# Designing a minibinder for a gamma-glutamylcyclotransferase AIG2-like domain

This site on a gamma-glutamylcyclotransferase AIG2-like domain-containing protein posed a problem of mixed chemistry. Exposed phenylalanine and leucine side chains lay beside an asparagine, aspartates and an arginine, so a binder had to cover a greasy patch while accommodating groups that favor water. All structures and binding changes described here were computed, not measured.

Target sequence: MKRLYIAYGSNLNVRQMKTRCPNAKILGTAKLKGWELLFKGSKSGSYLTIEKKENAIVPVVIWEVDKTDEKALDRYEGYPTFYYKKDIKVQYKGIRTGNRRTVTAFAYIMHEERQIGVPSLFYLNTCLDGYDTFYFDKQILLNAYHKSKELYENDR

Starting binder, 79 residues: SEEEEEDLETLARLQRLASEFQQTNPKSPAELRRLFRRFIRRFERLVGQLKNPRIRQIMATEERQRFLKQFRRVLRLLQ

Predicted starting complex, target first:
């Protein structure tokens, strides 16, 4: 049984995703309109999430994953304790064909009570590599990072 | 074979070594350089233990270059 998975963070990194989910296939790219990127987490680390925000956009990749891959993703994301799953209707542009398709795919979303935090630079670099691969606007990711740095430094 | 089993173990150790480095959170360029120096020395030593020459060559060139690229961007982000 296969499902469609929305990646917006470290799983944009194809090398890491292929290791984590050997059977996964890239279907295409999309923009999640009305969502913003945020770095949030805990004392053990900060990671990407998305939350509803008018006039914001998050670039994403749509993966086709099987049941084994989804179990591996659940472990990686700390589901359901750290992240939960949400179905989102999204129109993607096929990576090979360029054809647009509207589908329902799931995203992992961090529980919203987590606080803004600063990610490790290795994690940020992993996400930046993914943005490079798919020609996403890195400023979207860097803006989320700078917001966290400003809030973290001012709140100290 | 024994050599294949030894190489699988060495590759597992290389994976753990890389994971440990990538999970660090250096706060300064000096700390990052110190961590990378330690990592790359250990990486090169383990790569030298690989028996399969094709695998050894990939690790000594392509993989080493990937870690160097990672180090350089993380260093730039610290500065």
């Amino acid at each position: 049984m296969k499902r469609l998975y929305i990646a917006y963070g470290s799983n944009l990194n194809v090398r890491q995703m292929k290791t984590r989910c050997p059977n996964a296939k890239i279907l295409g790219t999309a923009k999640l309109k009305g969502w913003e990127l945020l770095f949030k987490g805990s004392k053990s680390g900060s990671y990407l999430t998305i939350e509803k925000k008018e006039n914001a956009i998050v670039p994403v990749v749509i993966w086709e994953v099987d049941k084994t891959d989804e179990k591996a993703l659940d472990r990686y994301e700390g589901y359901p304790t750290f992240y939960y799953k949400k179905d989102i209707k999204v129109q993607y542009k096929g990576i090979r064909t360029g054809n647009r398709r509207t589908v329902t795919a799931f995203a992992y979303i961090m529980h919203e009570e987590r606080q803004i935090g600063v990610p490790s630079l290795f994690y940020l670099n992993t996400c930046l590599d993914g943005y490079d691969t798919f020609y996403f606007d890195k400023q979207i990711l860097l803006n989320a990072y700078h917001k966290s740095k400003e809030l973290y430094e001012n709140d100290r | 074979s024994e050599e294949e089993e030894e190489d699988l173990e060495t590759l597992a150790r290389l994976q753990r070594l890389a994971s440990e480095f990538q999970q660090t959170n250096p706060k300064s360029p000096a700390e990052l350089r110190r961590l990378f120096r330690r990592f790359i020395r250990r990486f090169e030593r383990l790569v030298g233990q690989l028996k399969n020459p094709r695998i050894r060559q990939i690790m000594a060139t392509e993989e080493r270059q990937r870690f160097l690229k990672q180090f350089r961007r993380v260093l730039r982000l610290l500065q």

In the starting model, binder F21 and Q22 (helix 1), P26 (the following loop), L32 (helix 2), and Q70 and V74 (helix 3) gathered around target F122. Binder V74, L77 and L78 covered target L121. Helix 3 also supplied the salt bridges, from E63 to target R15 and from R73 to target D129 and D132. Each round mutated the baseline, meaning the best binder so far.

## Round 1: Q22→D/E63→R/L78→W

Binder Q22 had rested on target F122, E63 had paired with R15, and L78 had covered L121. Carrying these mutations, the binder was predicted to attach much less firmly. No reliable pose emerged, but placing an arginine opposite target R15 plausibly turned attraction into repulsion.

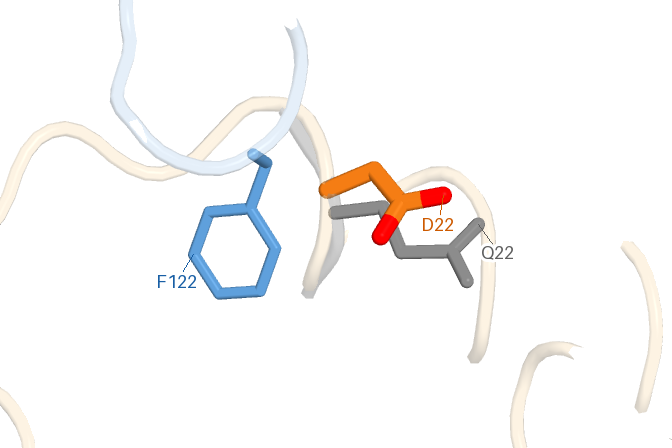
Q22→D is overlaid on the earlier pose near target F122, with the old side chain gray, the new one orange and the target blue. These views use one predicted model apiece and draw its polar contacts as dashes; the text goes by what most predictions agree on, which may be fewer bonds.

## Round 2: Q22→G/L32→F/L77→F

Binder Q22 and L32 had touched target F122, while L77 had lain against L121 and L124. The variant was expected to lose much of its affinity, and its placement was uncertain. Glycine may have loosened helix 1, or the phenylalanines may have fitted poorly in place of the leucines.

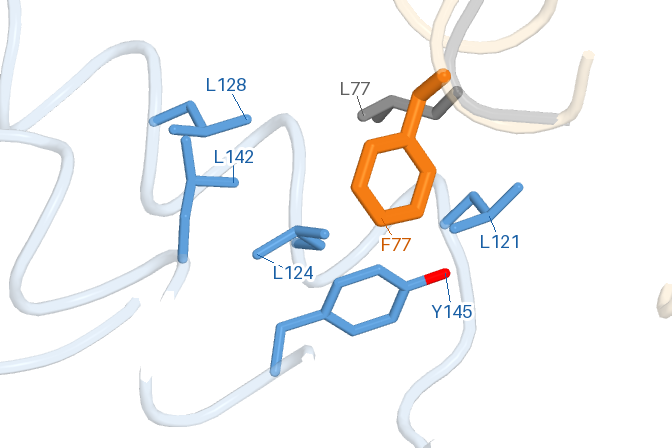
L77→F is overlaid on the earlier pose among target L121, L124, L128, L142 and Y145.

## Round 3: F21→Y/Q22→E/R33→E

Binder F21 and Q22 had flanked target F122, whereas R33, in helix 2, had made no lasting contact. The predicted affinity exceeded that of the starting design, and this variant became the baseline.

Y21 and E22 still lay against target F122, so their contacts did not explain the gain. Tyrosine kept the aromatic ring while adding a hydroxyl, and glutamate kept the length of glutamine, which probably preserved the fit. The more negative charge may also have helped, but no mutation could be credited alone.

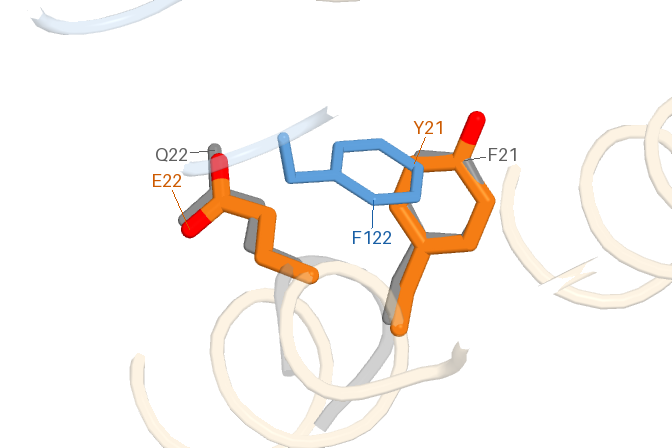
F21→Y and Q22→E are shown beside target F122.

## Round 4: R16→D/Y21→F/T24→R

Binder R16, in helix 1, had no steady partner, Y21 had rested on target F122, and loop residue T24 had grazed that ring. These mutations were expected to lower affinity sharply.

F21 kept its contact, R24 brushed target S120 and F122, and binder N25 gained contact with S120, none of which explained the loss. The hydroxyl of Y21 may have mattered, but the accompanying charge changes left that unresolved.

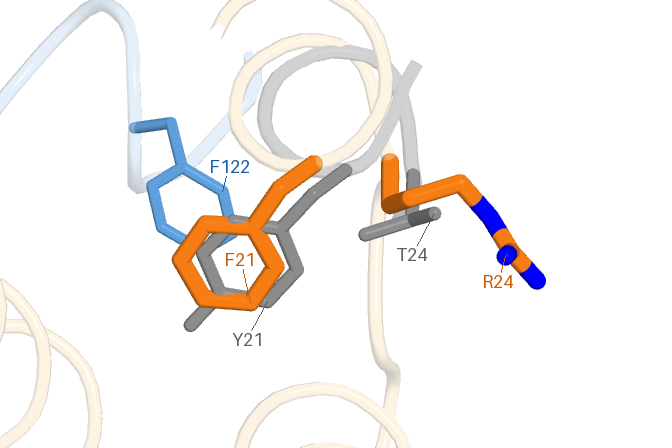
Y21→F and T24→R are shown with target F122.

## Round 5: T24→Y/P26→L/R66→Y

In the binder loop, T24 had skimmed target F122 and P26 had pressed against it. R66, in helix 3, had leaned on target R15 despite their like charges. With these mutations, the binder was modelled to attach far less firmly and had no dependable pose. Losing the rigid proline may have disturbed the loop, outweighing any relief of repulsion.

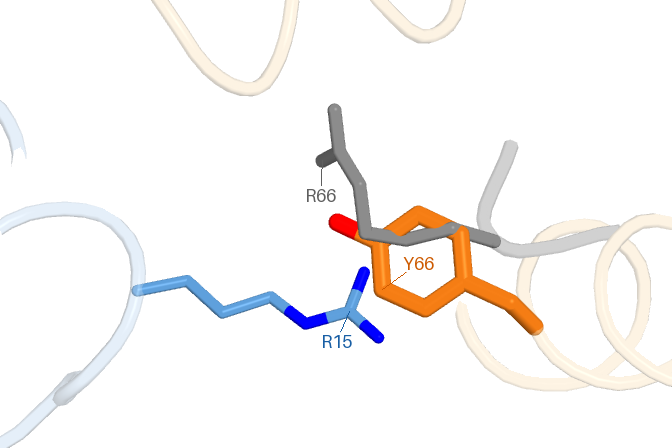
R66→Y is shown beside target R15.

## Round 6: E63→G/R66→Y/L77→F

Binder E63 and R66 had both met target R15, and L77 had covered L121 and L124. The variant was predicted to suffer a large loss of affinity and could not be placed reliably. Glycine removed the carboxylate needed for the salt bridge and may have weakened helix 3, though either new ring could also have contributed.

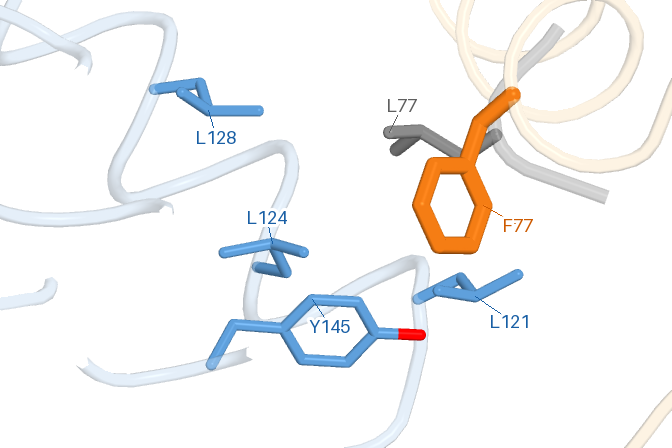
L77→F is overlaid on the earlier pose near target L121, L124, L128 and Y145.

## Round 7: E22→Y/R73→H/L78→F

Binder E22 had touched target F122, and L78 had touched L121. R73 had hydrogen-bonded to target N125, lain along N125 and L128, and paired with D129 and D132. The computed affinity trailed the baseline by a wide margin, with no trustworthy pose. Histidine, shorter and mostly neutral, probably could not reproduce the reach or charge of arginine.

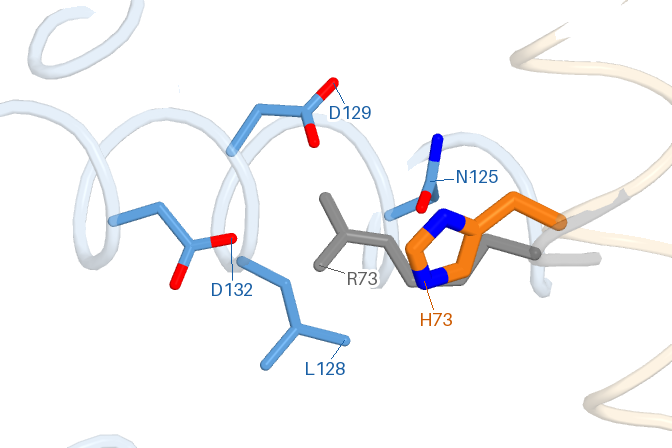
R73→H is shown with target N125, L128, D129 and D132.

## Round 8: Y21→M/P26→W/V74→I

Binder Y21, P26 and V74 had all bordered target F122, with V74 also reaching L121. The mutations were expected to reduce affinity greatly. The binding geometry was unresolved, but exchanging a ring for a flexible chain while enlarging its neighbors may have distorted the space around target F122.

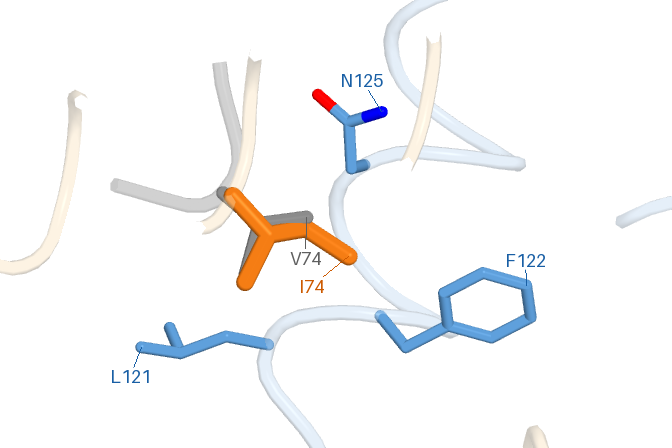
V74→I is shown with target L121, F122 and N125.

## Round 9: E22→W/L32→F/L78→M

Binder E22 had lain against target F122, L32 had only grazed it, and L78 had rested on L121. Carrying this set, the binder was predicted to hold the target much less firmly. No convincing complex resulted, so crowding of target F122 by the new rings remained only a possible explanation.

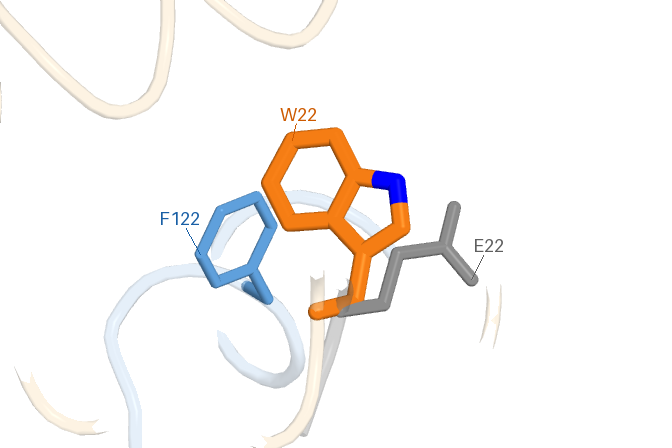
E22→W is overlaid on the earlier pose beside target F122.

## Round 10: E22→V/R73→M/L78→F

Binder E22 and L78 had contacted target F122 and L121 respectively, while R73 had engaged N125, L128, D129 and D132. The variant was predicted to lose affinity.

V22 and F78 kept their predecessors' partners, but M73 merely brushed target N125. Binder N25, L32 and L77 gained contact with target S120, F122 and N125 respectively. That added packing apparently did not make up for the lost hydrogen bond and salt bridges. The decline was milder than in round 7, which shared F78, suggesting that F78 alone had not caused the earlier collapse.

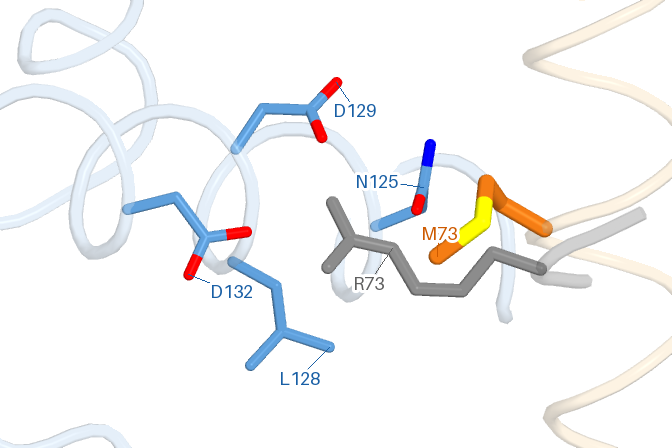
R73→M is shown with target N125, L128, D129 and D132.

## Round 11: Y21→I/E63→D/Q70→S

Binder Y21 and Q70 had sat against target F122, and E63 had paired with R15. The modelled affinity fell far short of the baseline, and the pose was uncertain. Aspartate kept the charge but may have lacked the reach, while isoleucine and serine may have left target F122 less well covered.

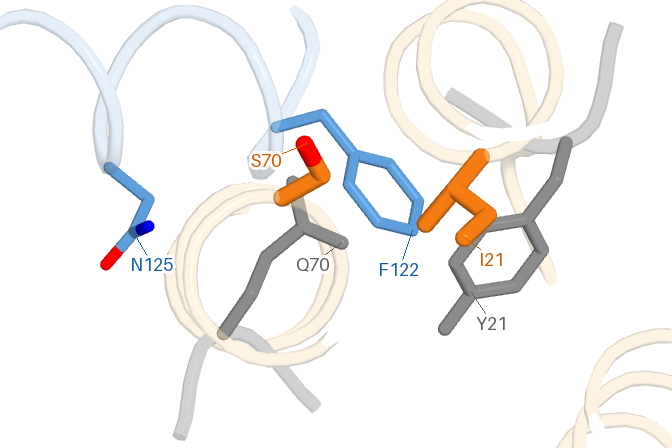
Y21→I and Q70→S are overlaid on the earlier pose near target F122 and N125.

## Round 12: T24→S/E63→A/V74→L

Binder T24 had skimmed target F122, E63 had bridged to R15, and V74 had touched L121 and F122. These mutations were expected to lower affinity steeply.

S24 still grazed target F122, and L74 kept the valine's contacts while adding N125. A63 had no lasting contact, and binder R66 no longer rested on target R15. The glutamate may therefore have both gripped the target and made the neighboring positive charges tolerable.

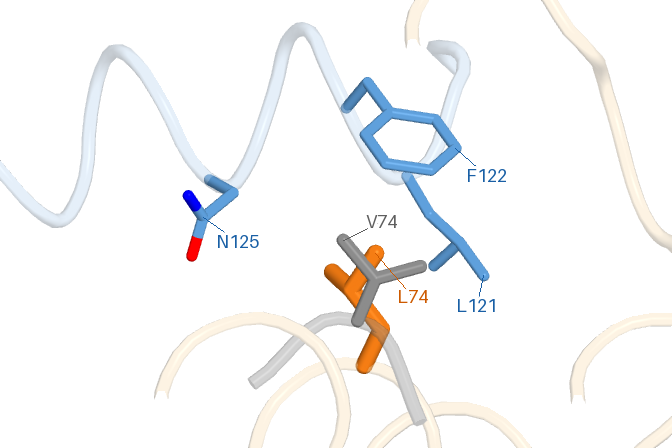
V74→L is shown with target L121, F122 and N125.

## Round 13: E22→R/Q57→K/E63→A

Binder E22 had touched target F122 and E63 had paired with R15, while Q57, in helix 3, had no steady partner. So mutated, the binder was predicted to attach far less firmly, and no reliable pose was found. Removal of the salt bridge was again a likely cause, possibly compounded by the more positive charge.

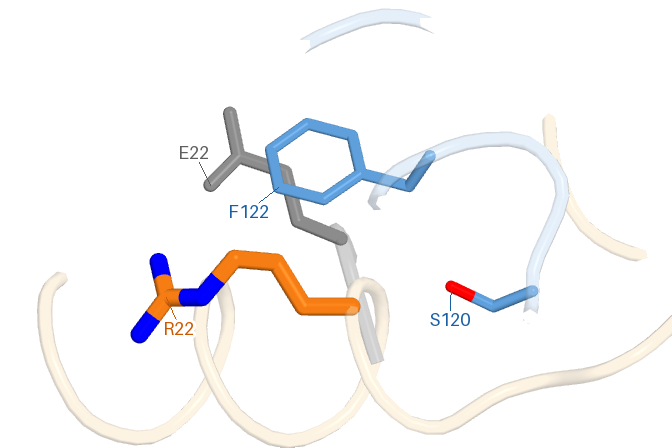
E22→R is shown near target S120 and F122.

## Round 14: E22→K/E63→D/V74→E

Binder E22 had bordered target F122, E63 had met R15, and V74 had covered L121 and F122. The variant was expected to lose a great deal of affinity and could not be positioned with confidence. A carboxylate at position 74 would probably have been costly to bury against hydrophobic side chains, on top of any penalty from the other mutations.

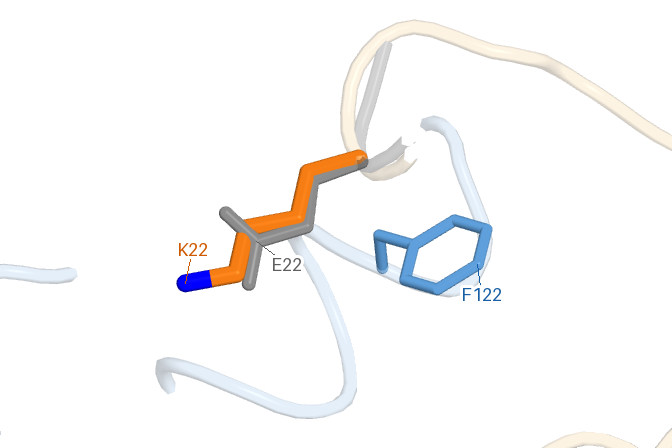
E22→K is overlaid on the earlier pose beside target F122.

## Round 15: L32→K/E63→I/Q70→R

Binder L32 had lightly touched target F122, Q70 had pressed on it, and E63 had paired with R15. The predicted affinity lay far below the baseline, with no dependable geometry. Isoleucine could not form the salt bridge, and the new positive charges may have suited the surroundings of target F122 poorly.

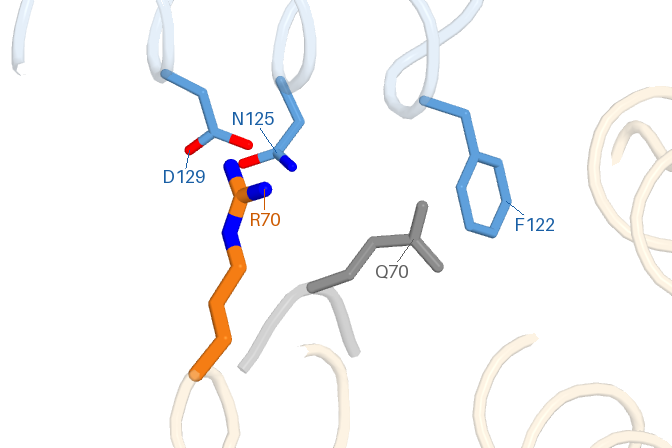
Q70→R is overlaid on the earlier pose near target F122, N125 and D129.

## Round 16: R66→V/Q70→M/L78→E

Binder R66, Q70 and L78 had rested on target R15, F122 and L121 respectively. The mutations were expected to cut affinity severely, and the complex was left unresolved. Glutamate was probably a poor cover for target L121, and the branched valine may have made helix 3 less stable.

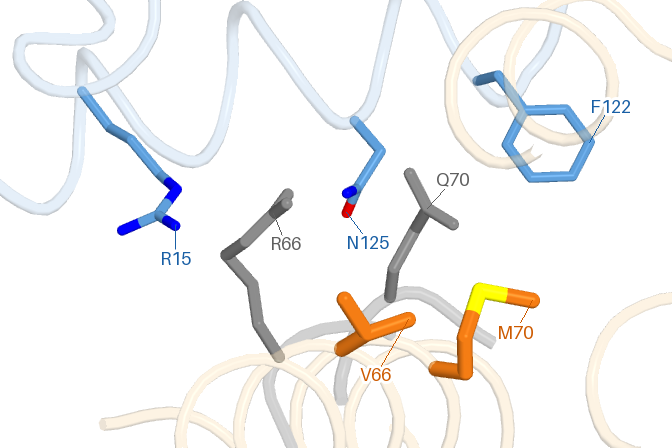
Q70→M and R66→V are overlaid on the earlier pose near target R15, F122 and N125.

## Round 17: E5→A/L14→I/S28→T

Binder E5 and L14, in helix 1, and S28, in the loop, had made no sustained contact with the target. Carrying these mutations, the binder was predicted to attach more firmly, and it became the baseline.

None of the new residues made steady contact either, so the interface offered no direct explanation. A subtle effect on the binder's own fold was possible, but it could not be traced to one mutation.

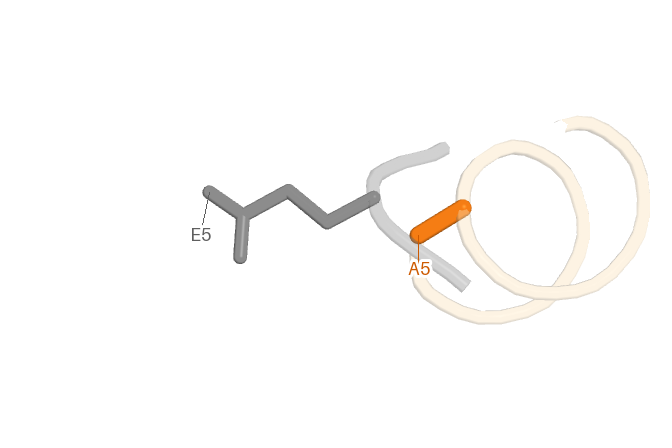
E5→A is shown with no target residue close enough to be drawn.

## Round 18: E2→R/E44→D/L77→F

Binder E2 (helix 1) and E44 (helix 2) had lacked steady target partners, while L77 had covered target L121 and L124. The variant was predicted to lose much of its affinity.

R2 and D44 still had no lasting contacts. F77 kept target L124 and reached L128, K138, L141 and L142, but it left L121, and binder R73 lost its packing against target N125. The ring may have traded central contacts for less useful peripheral ones, although effects of the other mutations could not be excluded.

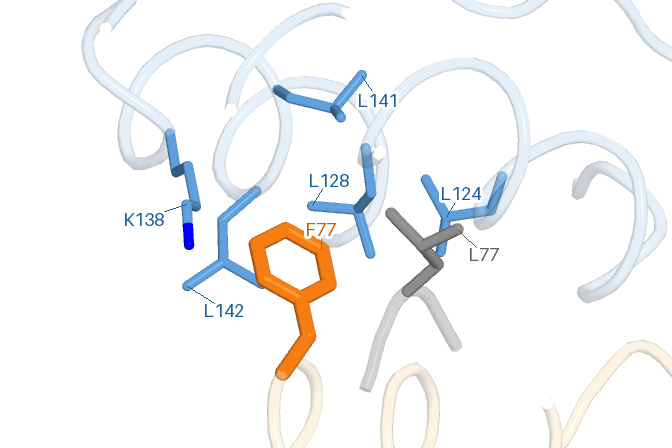
L77→F is shown among target L124, L128, K138, L141 and L142, with the old binder overlaid on the new pose.

## The resulting design

The best design came from round 17 and carried E5→A/L14→I/F21→Y/Q22→E/S28→T/R33→E. Its predicted binding was far better than that of the starting design, and its interface was modelled with confidence.

Final sequence: SEEEAEDLETLARIQRLASEYEQTNPKTPAELERLFRRFIRRFERLVGQLKNPRIRQIMATEERQRFLKQFRRVLRLLQ

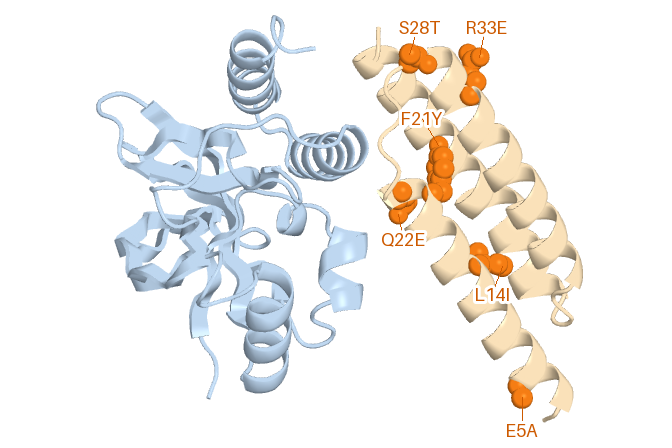
The whole final complex is shown with the target pale blue, the binder pale orange and the side chains that differ from the start as orange spheres.

## What the predictions favored

Because mutations always came in groups, the preferences at single positions were inferences. The predictions favored a close enclosure of target F122, with an aromatic ring at binder position 21, proline at 26, medium-length polar side chains at 22 and 70, and a compact hydrophobic residue at 74. The best design used Y21, E22, P26, Q70 and V74. Leucines at binder positions 77 and 78 suited target L121, with L77 also covering L124.

Around that patch, the predictions favored long, complementary charges: binder E63 facing target R15 with R66 alongside, and binder R73 running past target N125 and L128 to D129 and D132. Every variant that replaced E63 fared far worse, even those with aspartate, and both that replaced R73 lost ground.

The predictions argued against shortening or neutralizing those charged side chains, adding bulky rings around target F122, placing phenylalanine at binder position 77, or putting acids at 74 or 78. They favored keeping the contact face of helix 3 intact, with mutations that were either conservative or away from the interface.